Reshaping a minibinder for a THAP4-like beta-barrel

The binder covers a stretch of beta strands and their neighboring loops, a surface that mixes aromatic and aliphatic side chains with small polar ones and accessible backbone. This surface belongs to a THAP4-like heme-binding beta-barrel domain-containing protein from Chrysomelidae. Every structure and binding outcome here is computed, not measured.

Target sequence: MASKTTKIADVVKPLSWLLGTWKSINACSVFPTMKEPVKYHELLTFSSIGDPFLIYNSLTWDEKNTKYMHVEGGHLRIMEDGCSVTLLTSQNFGICSVEDGKLENNSIQVDATIISHSKFCPKKVCGIRRCFCLNKEGKLEYKMCLQTEEVPLTEHLVVCYEKLNAKNKKKKC

Starting 80-residue minibinder: GLSRDELVELARKGRLTPEELPELLDAVDEDDEEGLEAIVQFQRKVHARFIFGFSSSDEDEEFFSNFSPDSFFFFFLLSS

Co-folded model of the target and the binder:
């Protein structure tokens, strides 16, 4: 094993702040068509096997830990310019997307440039925007905005994550 | 309750329930390479089952019993 860890490709090093397993500490779903905000849980991973991309996976479940809900996976690429990024995804809702954008410091924003719907997808999604930002406390902040036929691009998911059990890295006395 | 090793084995098989997943997450430290790899394998298996569809095995029926059909629409479509 590669010292039990795989080296990441040089081109993806600017995305290294995303690497790891992240657990939501506050995850909320909102939207104008919802009667009230809904809290949930999320497990989010960005991982590398040495290829020039990160592997992205998301899994959500209900607040009472009784049912899984949304599943998404894909690949996050960055161009040689160190700032142009693309997220390619597919999800259990029946949507595949190409989402393009920019990295700036420890923040990325992508907007869907292609959204494709399977025959079993029950609603048309017209727009997706995602923002990931590492904050000063080392927690990951995420906002996802959704556009439907009825609603313009509007905040939908708001999440804060911490790295899984990062307290074991406490090393200063 | 299940031990950390039992939870890791379930994760590798792609068979963690929503009640069991938080137990595994609590049991795995950031330096637990085996546990962290099992968590990634679990997520990949879950995603793959949705993308590549179902087989006719009993294992697939048990797996999808942990998902609410109505909750797929929850985050995007919570309106009448």
């Amino acid at each position: 094993m590669a010292s039990k860890t795989t080296k990441i490709a040089d081109v993806v090093k600017p995305l290294s702040w995303l690497l790891g397993t992240w657990k939501s500490i506050n995850a909320c779903s909102v939207f104008p068509t919802m009667k009230e905000p809904v809290k949930y849980h999320e497990l989010l991973t960005f991982s590398s096997i040495g290829d020039p991309f990160l592997i992205y996976n998301s899994l959500t479940w209900d607040e009472k830990n009784t049912k899984y809900m949304h599943v998404e996976g894909g690949h996050l690429r960055i161009m040689e310019d160190g700032c142009s990024v693309t997220l390619l995804t597919s999800q259990n809702f029946g949507i595949c997307s190409v989402e393009d954008g920019k990295l700036e410091n420890n923040s990325i924003q992508v907007d869907a440039t292609i959204i494709s719907h399977s025959k079993f997808c029950p609603k048309k999604v017209c727009g997706i925007r995602r923002c990931f930002c590492l904050n000063k406390e080392g927690k990951l902040e995420y906002k996802m905005c959704l556009q439907t036929e009825e609603v313009p691009l509007t905040e939908h998911l708001v999440v804060c994550y911490e790295k899984l059990n990062a307290k074991n890295k406490k090393k200063k006395c | 309750g299940l031990s950390r090793d039992e939870l890791v084995e379930l994760a590798r098989k792609g068979r963690l329930t929503p009640e069991e997943l938080p137990e595994l997450l609590d049991a795995v430290d950031e330096d637990d390479e085996e546990g962290l790899e099992a968590i990634v394998q679990f997520q990949r298996k879950v995603h793959a089952r949705f993308i590549f569809g179902f087989s006719s095995s009993d294992e697939d029926e048990e797996f999808f019993s942990n998902f609410s059909p109505d909750s797929f629409f929850f985050f995007f479509l919570l309106s009448s």

Each step mutates the current lead, the best design so far, and is compared with it. Target residues are marked as such, and all others belong to the binder.

Step 1. Problem: If the E19L variant were made, would it lose grip on the target? Solution: No, its predicted grip stays about the same. This loop position makes a backbone-to-backbone hydrogen bond with target N65, which leucine preserves, probably because the bond needs no particular side chain. The starting design remains the current lead.

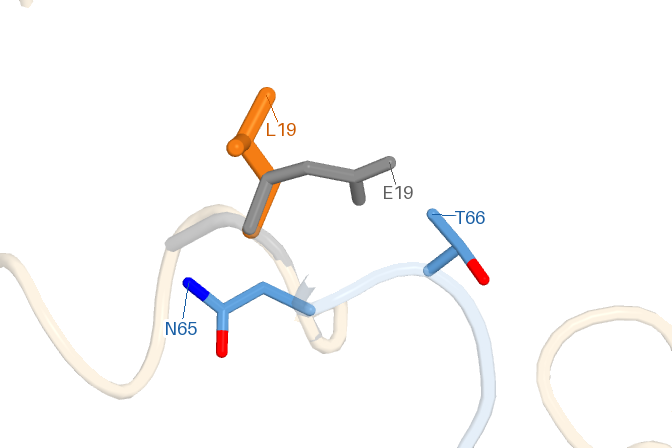
E19L beside target N65 and T66, with the old side chain gray, the new one orange and target residues blue. Here and below, any dashes link polar atoms that lie close in one sampled model; some don't hold up in repeat predictions, and the text doesn't count them.

Step 2. Problem: Is the I51V variant better, worse or the same as the current lead? Solution: About the same, as modelled. Isoleucine in helix 3 only grazes target S90, as does the smaller valine, so the missing methyl group seems to matter little. The mutation is not kept.

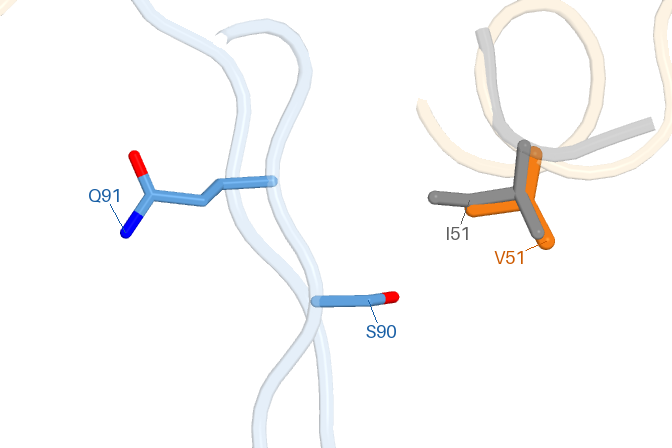
I51V beside target S90 and Q91.

Step 3. Problem: What do D29A, E30A and V40S do to affinity? Solution: They leave predicted affinity essentially unchanged and are set aside. Loop position 29 stays at the fringe, while position 30 trades target A166 for target K169. In helix 3, serine gives up valine's snug fit against target T45, and R44 loses its hydrogen bond to target S47. These contacts appear dispensable in this combination.

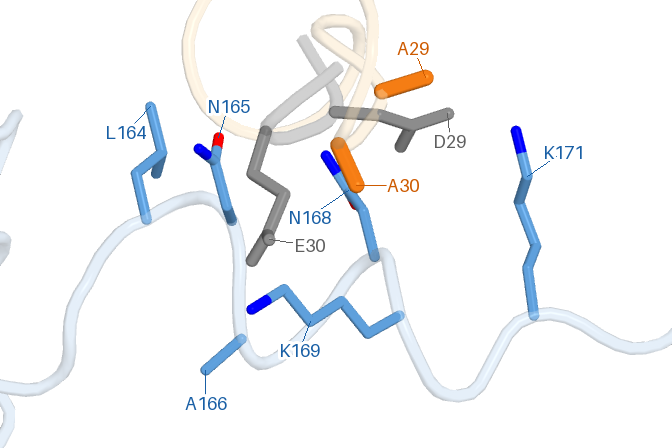
D29A and E30A near target N165, A166, N168 and K169.

Step 4. Problem: Following P18H, L21F and V28Y, how does the binder compare with the current lead? Solution: It is predicted to bind far worse and is dropped. H18 adds hydrogen bonds to the backbone of target N65 and T66, F21 in helix 2 extends to target L59, and Y28 still lies against target L164. However, E19 loses its bond to target N65, and L25 leaves target L43 and L164. The larger rings may unseat this segment, though no single mutation can be blamed.

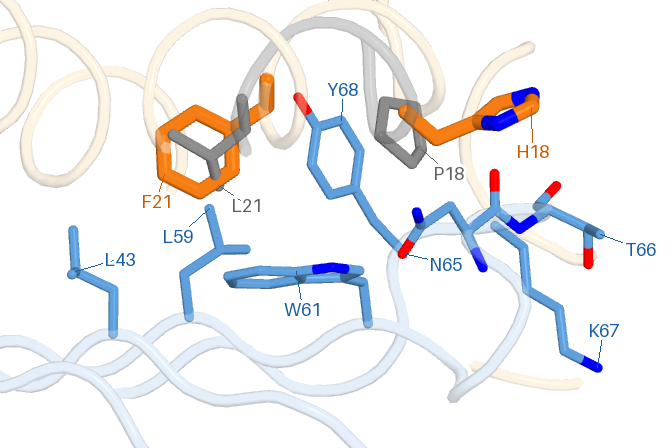
P18H and L21F among target L43, L59, W61, N65 and Y68.

Step 5. Problem: Is the version with Q43N, S65K and S71A a better binder than the current lead? Solution: Yes, it is the better binder by prediction, and becomes the current lead. In helix 3, the shorter N43 stops packing against target T45 but keeps glutamine's hydrogen bonds to that residue and to the backbone of target L43 and N57. K65 retains the backbone bond to target K67. In helix 5, A71 holds target M69 and adds target F93, nonpolar neighbors that may suit alanine better than serine. The gain belongs to the set as a whole.

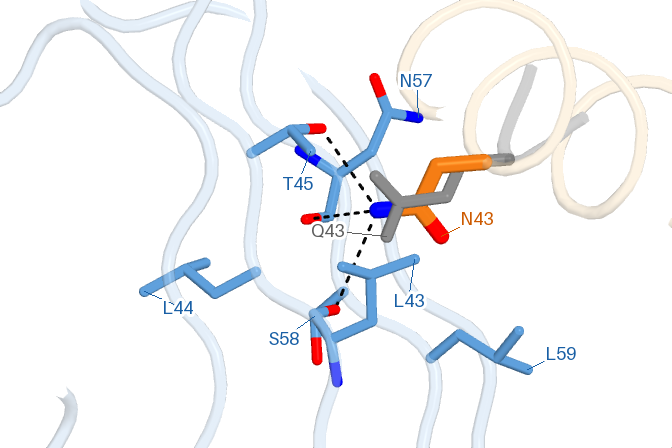
Q43N among target L43, T45, N57 and L59.

Step 6. Problem: Does I51V give better affinity than the new current lead has? Solution: No, computed affinity is about equal. Isoleucine now rests against target S90, whereas valine only brushes it, suggesting that this contact contributes little. Isoleucine stays.

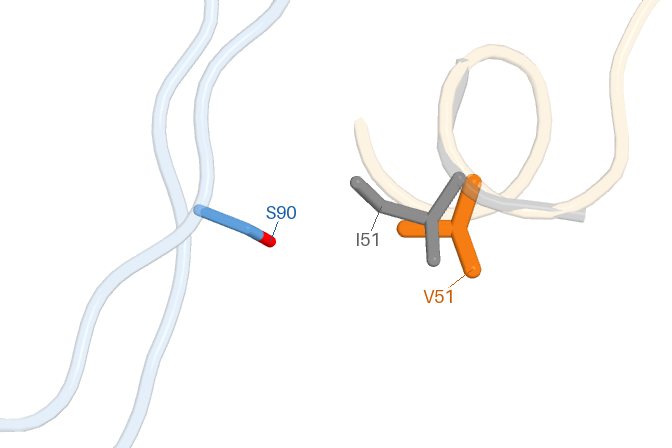
I51V next to target S90.

Step 7. Problem: Would the E19K variant lose grip on the target? Solution: No, its expected grip is much the same, and it is not adopted. The backbone bond to target N65 survives the charge reversal, although L25 and V28 lose theirs to target N165. As with leucine, the side chain here seems unimportant.

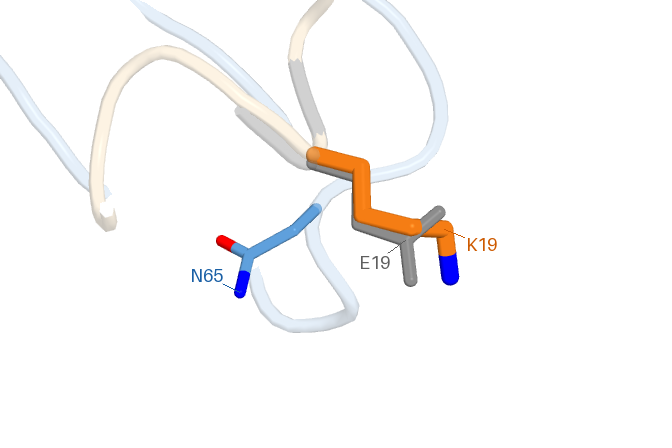
E19K next to target N65.

Step 8. Problem: Is the variant with N43M, R44Q and L78F better, worse or the same? Solution: About the same in predicted binding, so the current lead stands. Methionine gives up asparagine's hydrogen bonds but spreads across target L43, T45, N57, S58 and L59, perhaps in compensation. Q44 lacks arginine's bond to target S47, and F78 leaves target K123 to skim target T33 and M34.

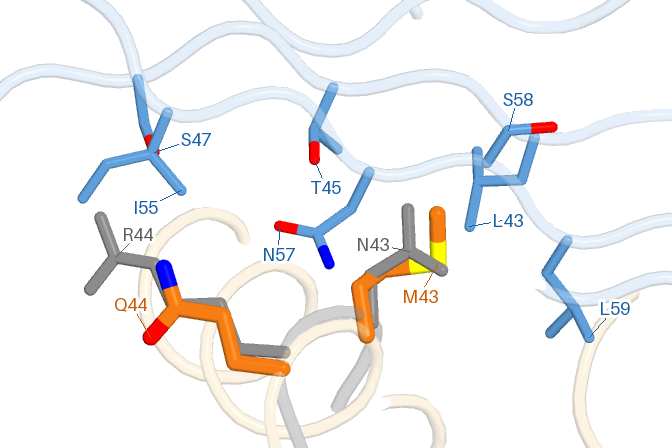
N43M and R44Q over target L43, T45, S47, N57 and L59.

Step 9. Problem: What does L78R do to affinity? Solution: It leaves modelled affinity about where it is. Leucine in the terminal loop leans on target K123, while arginine merely grazes target P122. With phenylalanine also tolerated, this position looks peripheral. Leucine is retained.

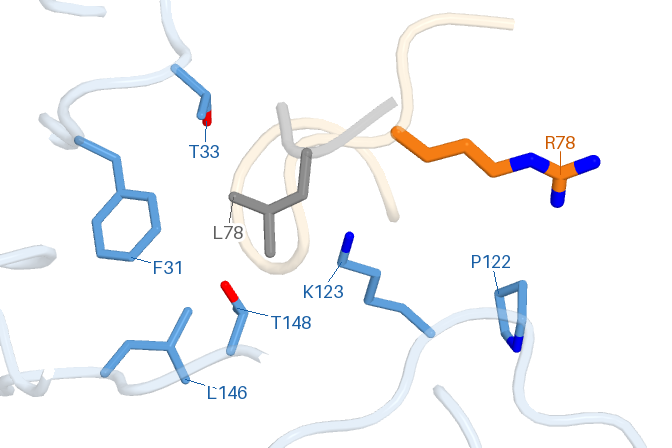
L78R near target T33, P122 and K123.

Step 10. Problem: Following P22L, L25R and A71V, how does the binder compare? Solution: It is expected to bind worse than the current lead and is discarded. In helix 2, L22 keeps target W61 and adds target N65, but R25 loses target L43 and the backbone bond to target N165, and brings positive charge near target K23. V71 loses target F93. Charge repulsion is a plausible cause, though this step does not isolate it.

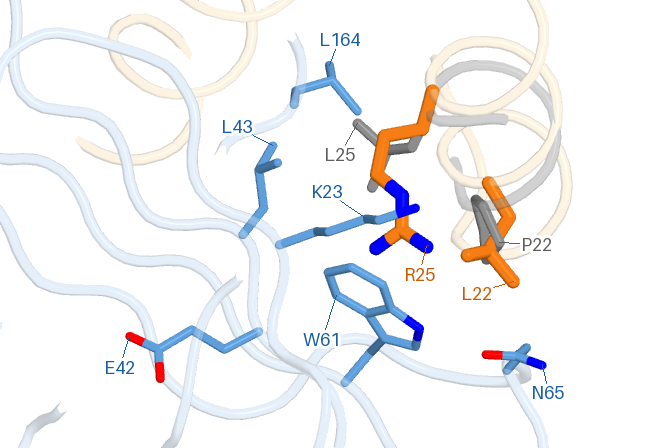
L25R and P22L near target K23, L43, W61, N65 and L164.

Step 11. Problem: Is the L25M version a better binder than the current lead? Solution: No, they are predicted to be on par, and leucine stays. Methionine still covers target L43 and L164 and also meets target K23. Its backbone bond to target N165 disappears, as does that of E19 to target N65, so nonpolar packing may matter more here than those bonds.

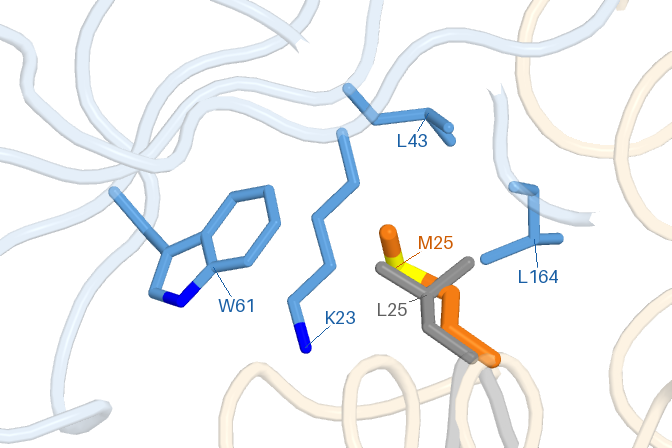
L25M among target K23, L43, W61 and L164.

Step 12. Problem: Does R44Q alone give better affinity? Solution: No, predicted affinity is about equal. Glutamine takes over arginine's hydrogen bond to target S47, suggesting that this site needs no positive charge. The current lead is unchanged.

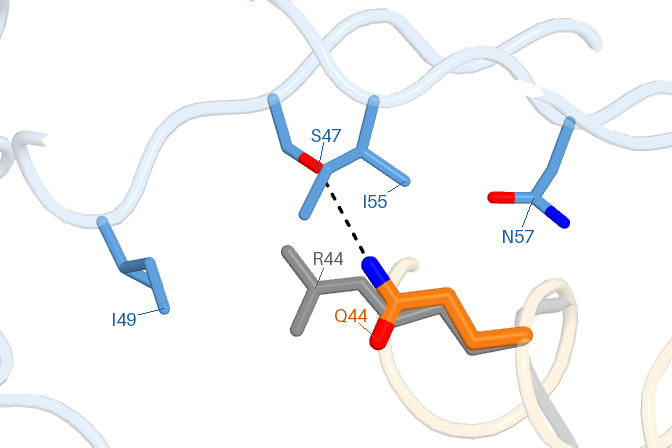
R44Q near target S47, I49, I55 and N57.

Step 13. Problem: If L25S, D29Q and F67L were made together, would the binder lose grip? Solution: Yes, its modelled grip loosens, and the set is rejected. Serine loses leucine's hold on target L43 and L164, and Q29 forfeits a salt bridge with target K170. In the loop after helix 4, L67 keeps target Y68 but misses target M69 and V71, which phenylalanine reaches. Reduced nonpolar coverage is a likely contributor, but the effects cannot be separated.

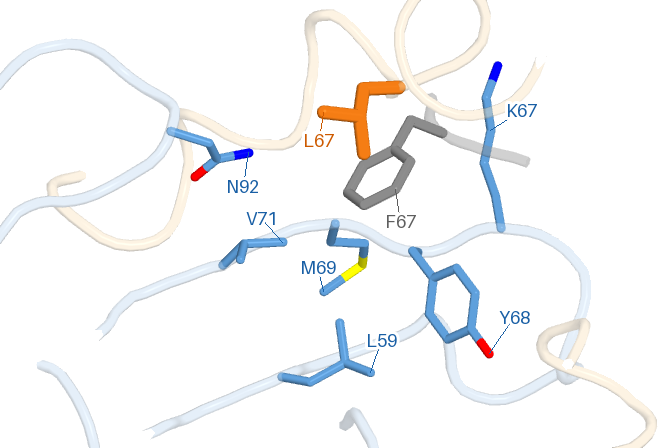
F67L near target Y68, M69 and V71.

Step 14. Problem: Is the L77G variant better, worse or the same? Solution: Better, by prediction, and it becomes the current lead. Glycine keeps the backbone bond to target T33 and sheds leucine's contact with target M34. Nearby, F74 gains target S29 and H70, while F72 loses target K123 and F75 loses target Y40 and T60. Glycine's flexibility may let helix 5 settle more comfortably, although these mixed changes do not clearly explain the gain.

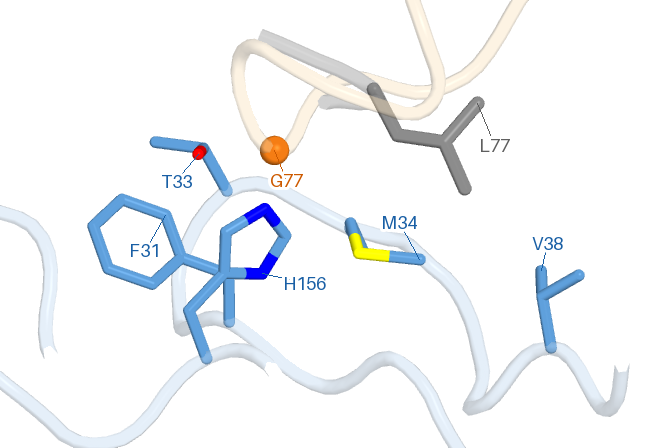
L77G near target F31, T33 and M34.

Step 15. Problem: What does P22V do to affinity? Solution: Computed affinity hardly moves. Valine meets target W61 and N65 just as proline does, so either compact nonpolar side chain seems adequate in helix 2. Proline is kept.

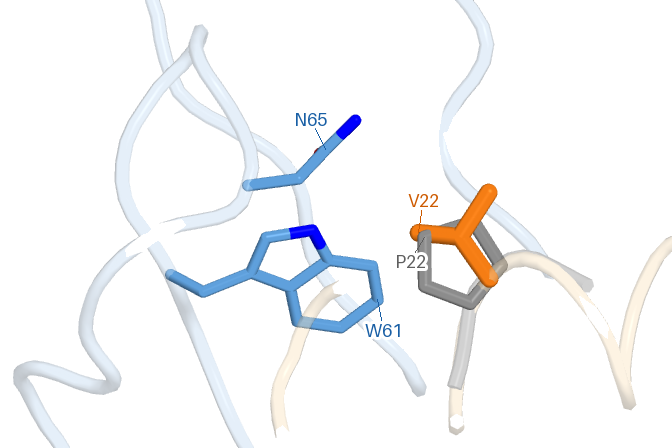
P22V beside target W61 and N65.

Step 16. Problem: Following D26Y, R44N and F76Q, how does the binder compare? Solution: It is predicted to bind worse than the current lead and is not carried forward. Y26 in helix 2 gains target K171, while N44 loses the bond to target S47. In helix 5, F76 nestles among target F93, I95, C121, P122, K123 and V125, of which glutamine retains only F93. A polar group in this largely nonpolar pocket is the likeliest cause, since steps 3 and 8 tolerate losing the bond to target S47, but F76Q is not tested alone.

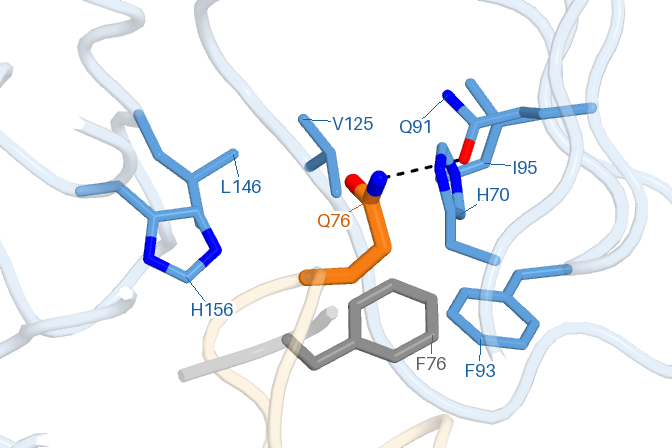
F76Q among target H70, Q91, F93, I95 and V125.

The best design overall comes from step 14. It carries Q43N, S65K, S71A and L77G, is predicted to bind better than the start, and has a confidently modelled interface.

Final sequence: GLSRDELVELARKGRLTPEELPELLDAVDEDDEEGLEAIVQFNRKVHARFIFGFSSSDEDEEFFKNFSPDAFFFFFGLSS

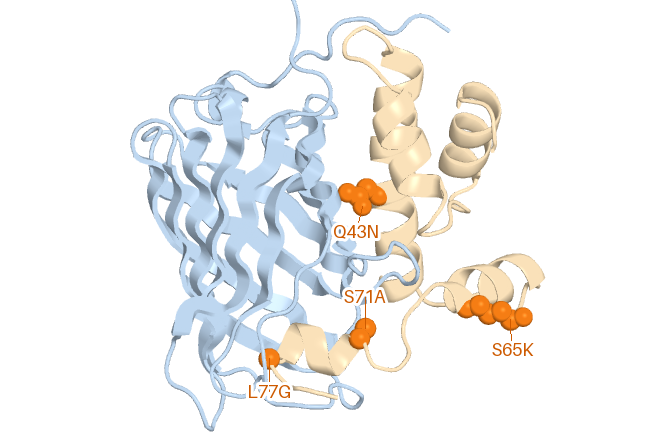
The final complex, with the target pale blue, the binder pale orange and side chains that differ from the start as orange spheres.

The predictions favor a binder that keeps the target's nonpolar patches covered. P18 and L21 sit against target Y68, while L21 and L25 cover target L43. Leucine or methionine suits position 25. F67 spans target Y68 and V71, and F76 fills the pocket around target F93 and I95. Small residues are favored nearby: glycine at 77 and, as part of a set, alanine at 71.

On the strands, N43 supplies hydrogen bonds, although methionine is tolerated in combination. H47 bonds to target G73 and S90, and F42, F50, F74 and F75 add aromatic packing, but none of these is tested by mutation. Positions 19, 44, 51 and 78 accept substitutions with little predicted effect.

The cautions all come from combined mutations. The predictions argue against enlarging positions 18, 21 and 28 together, placing arginine or serine at 25, and replacing the rings at 67 and 76 with smaller or polar side chains.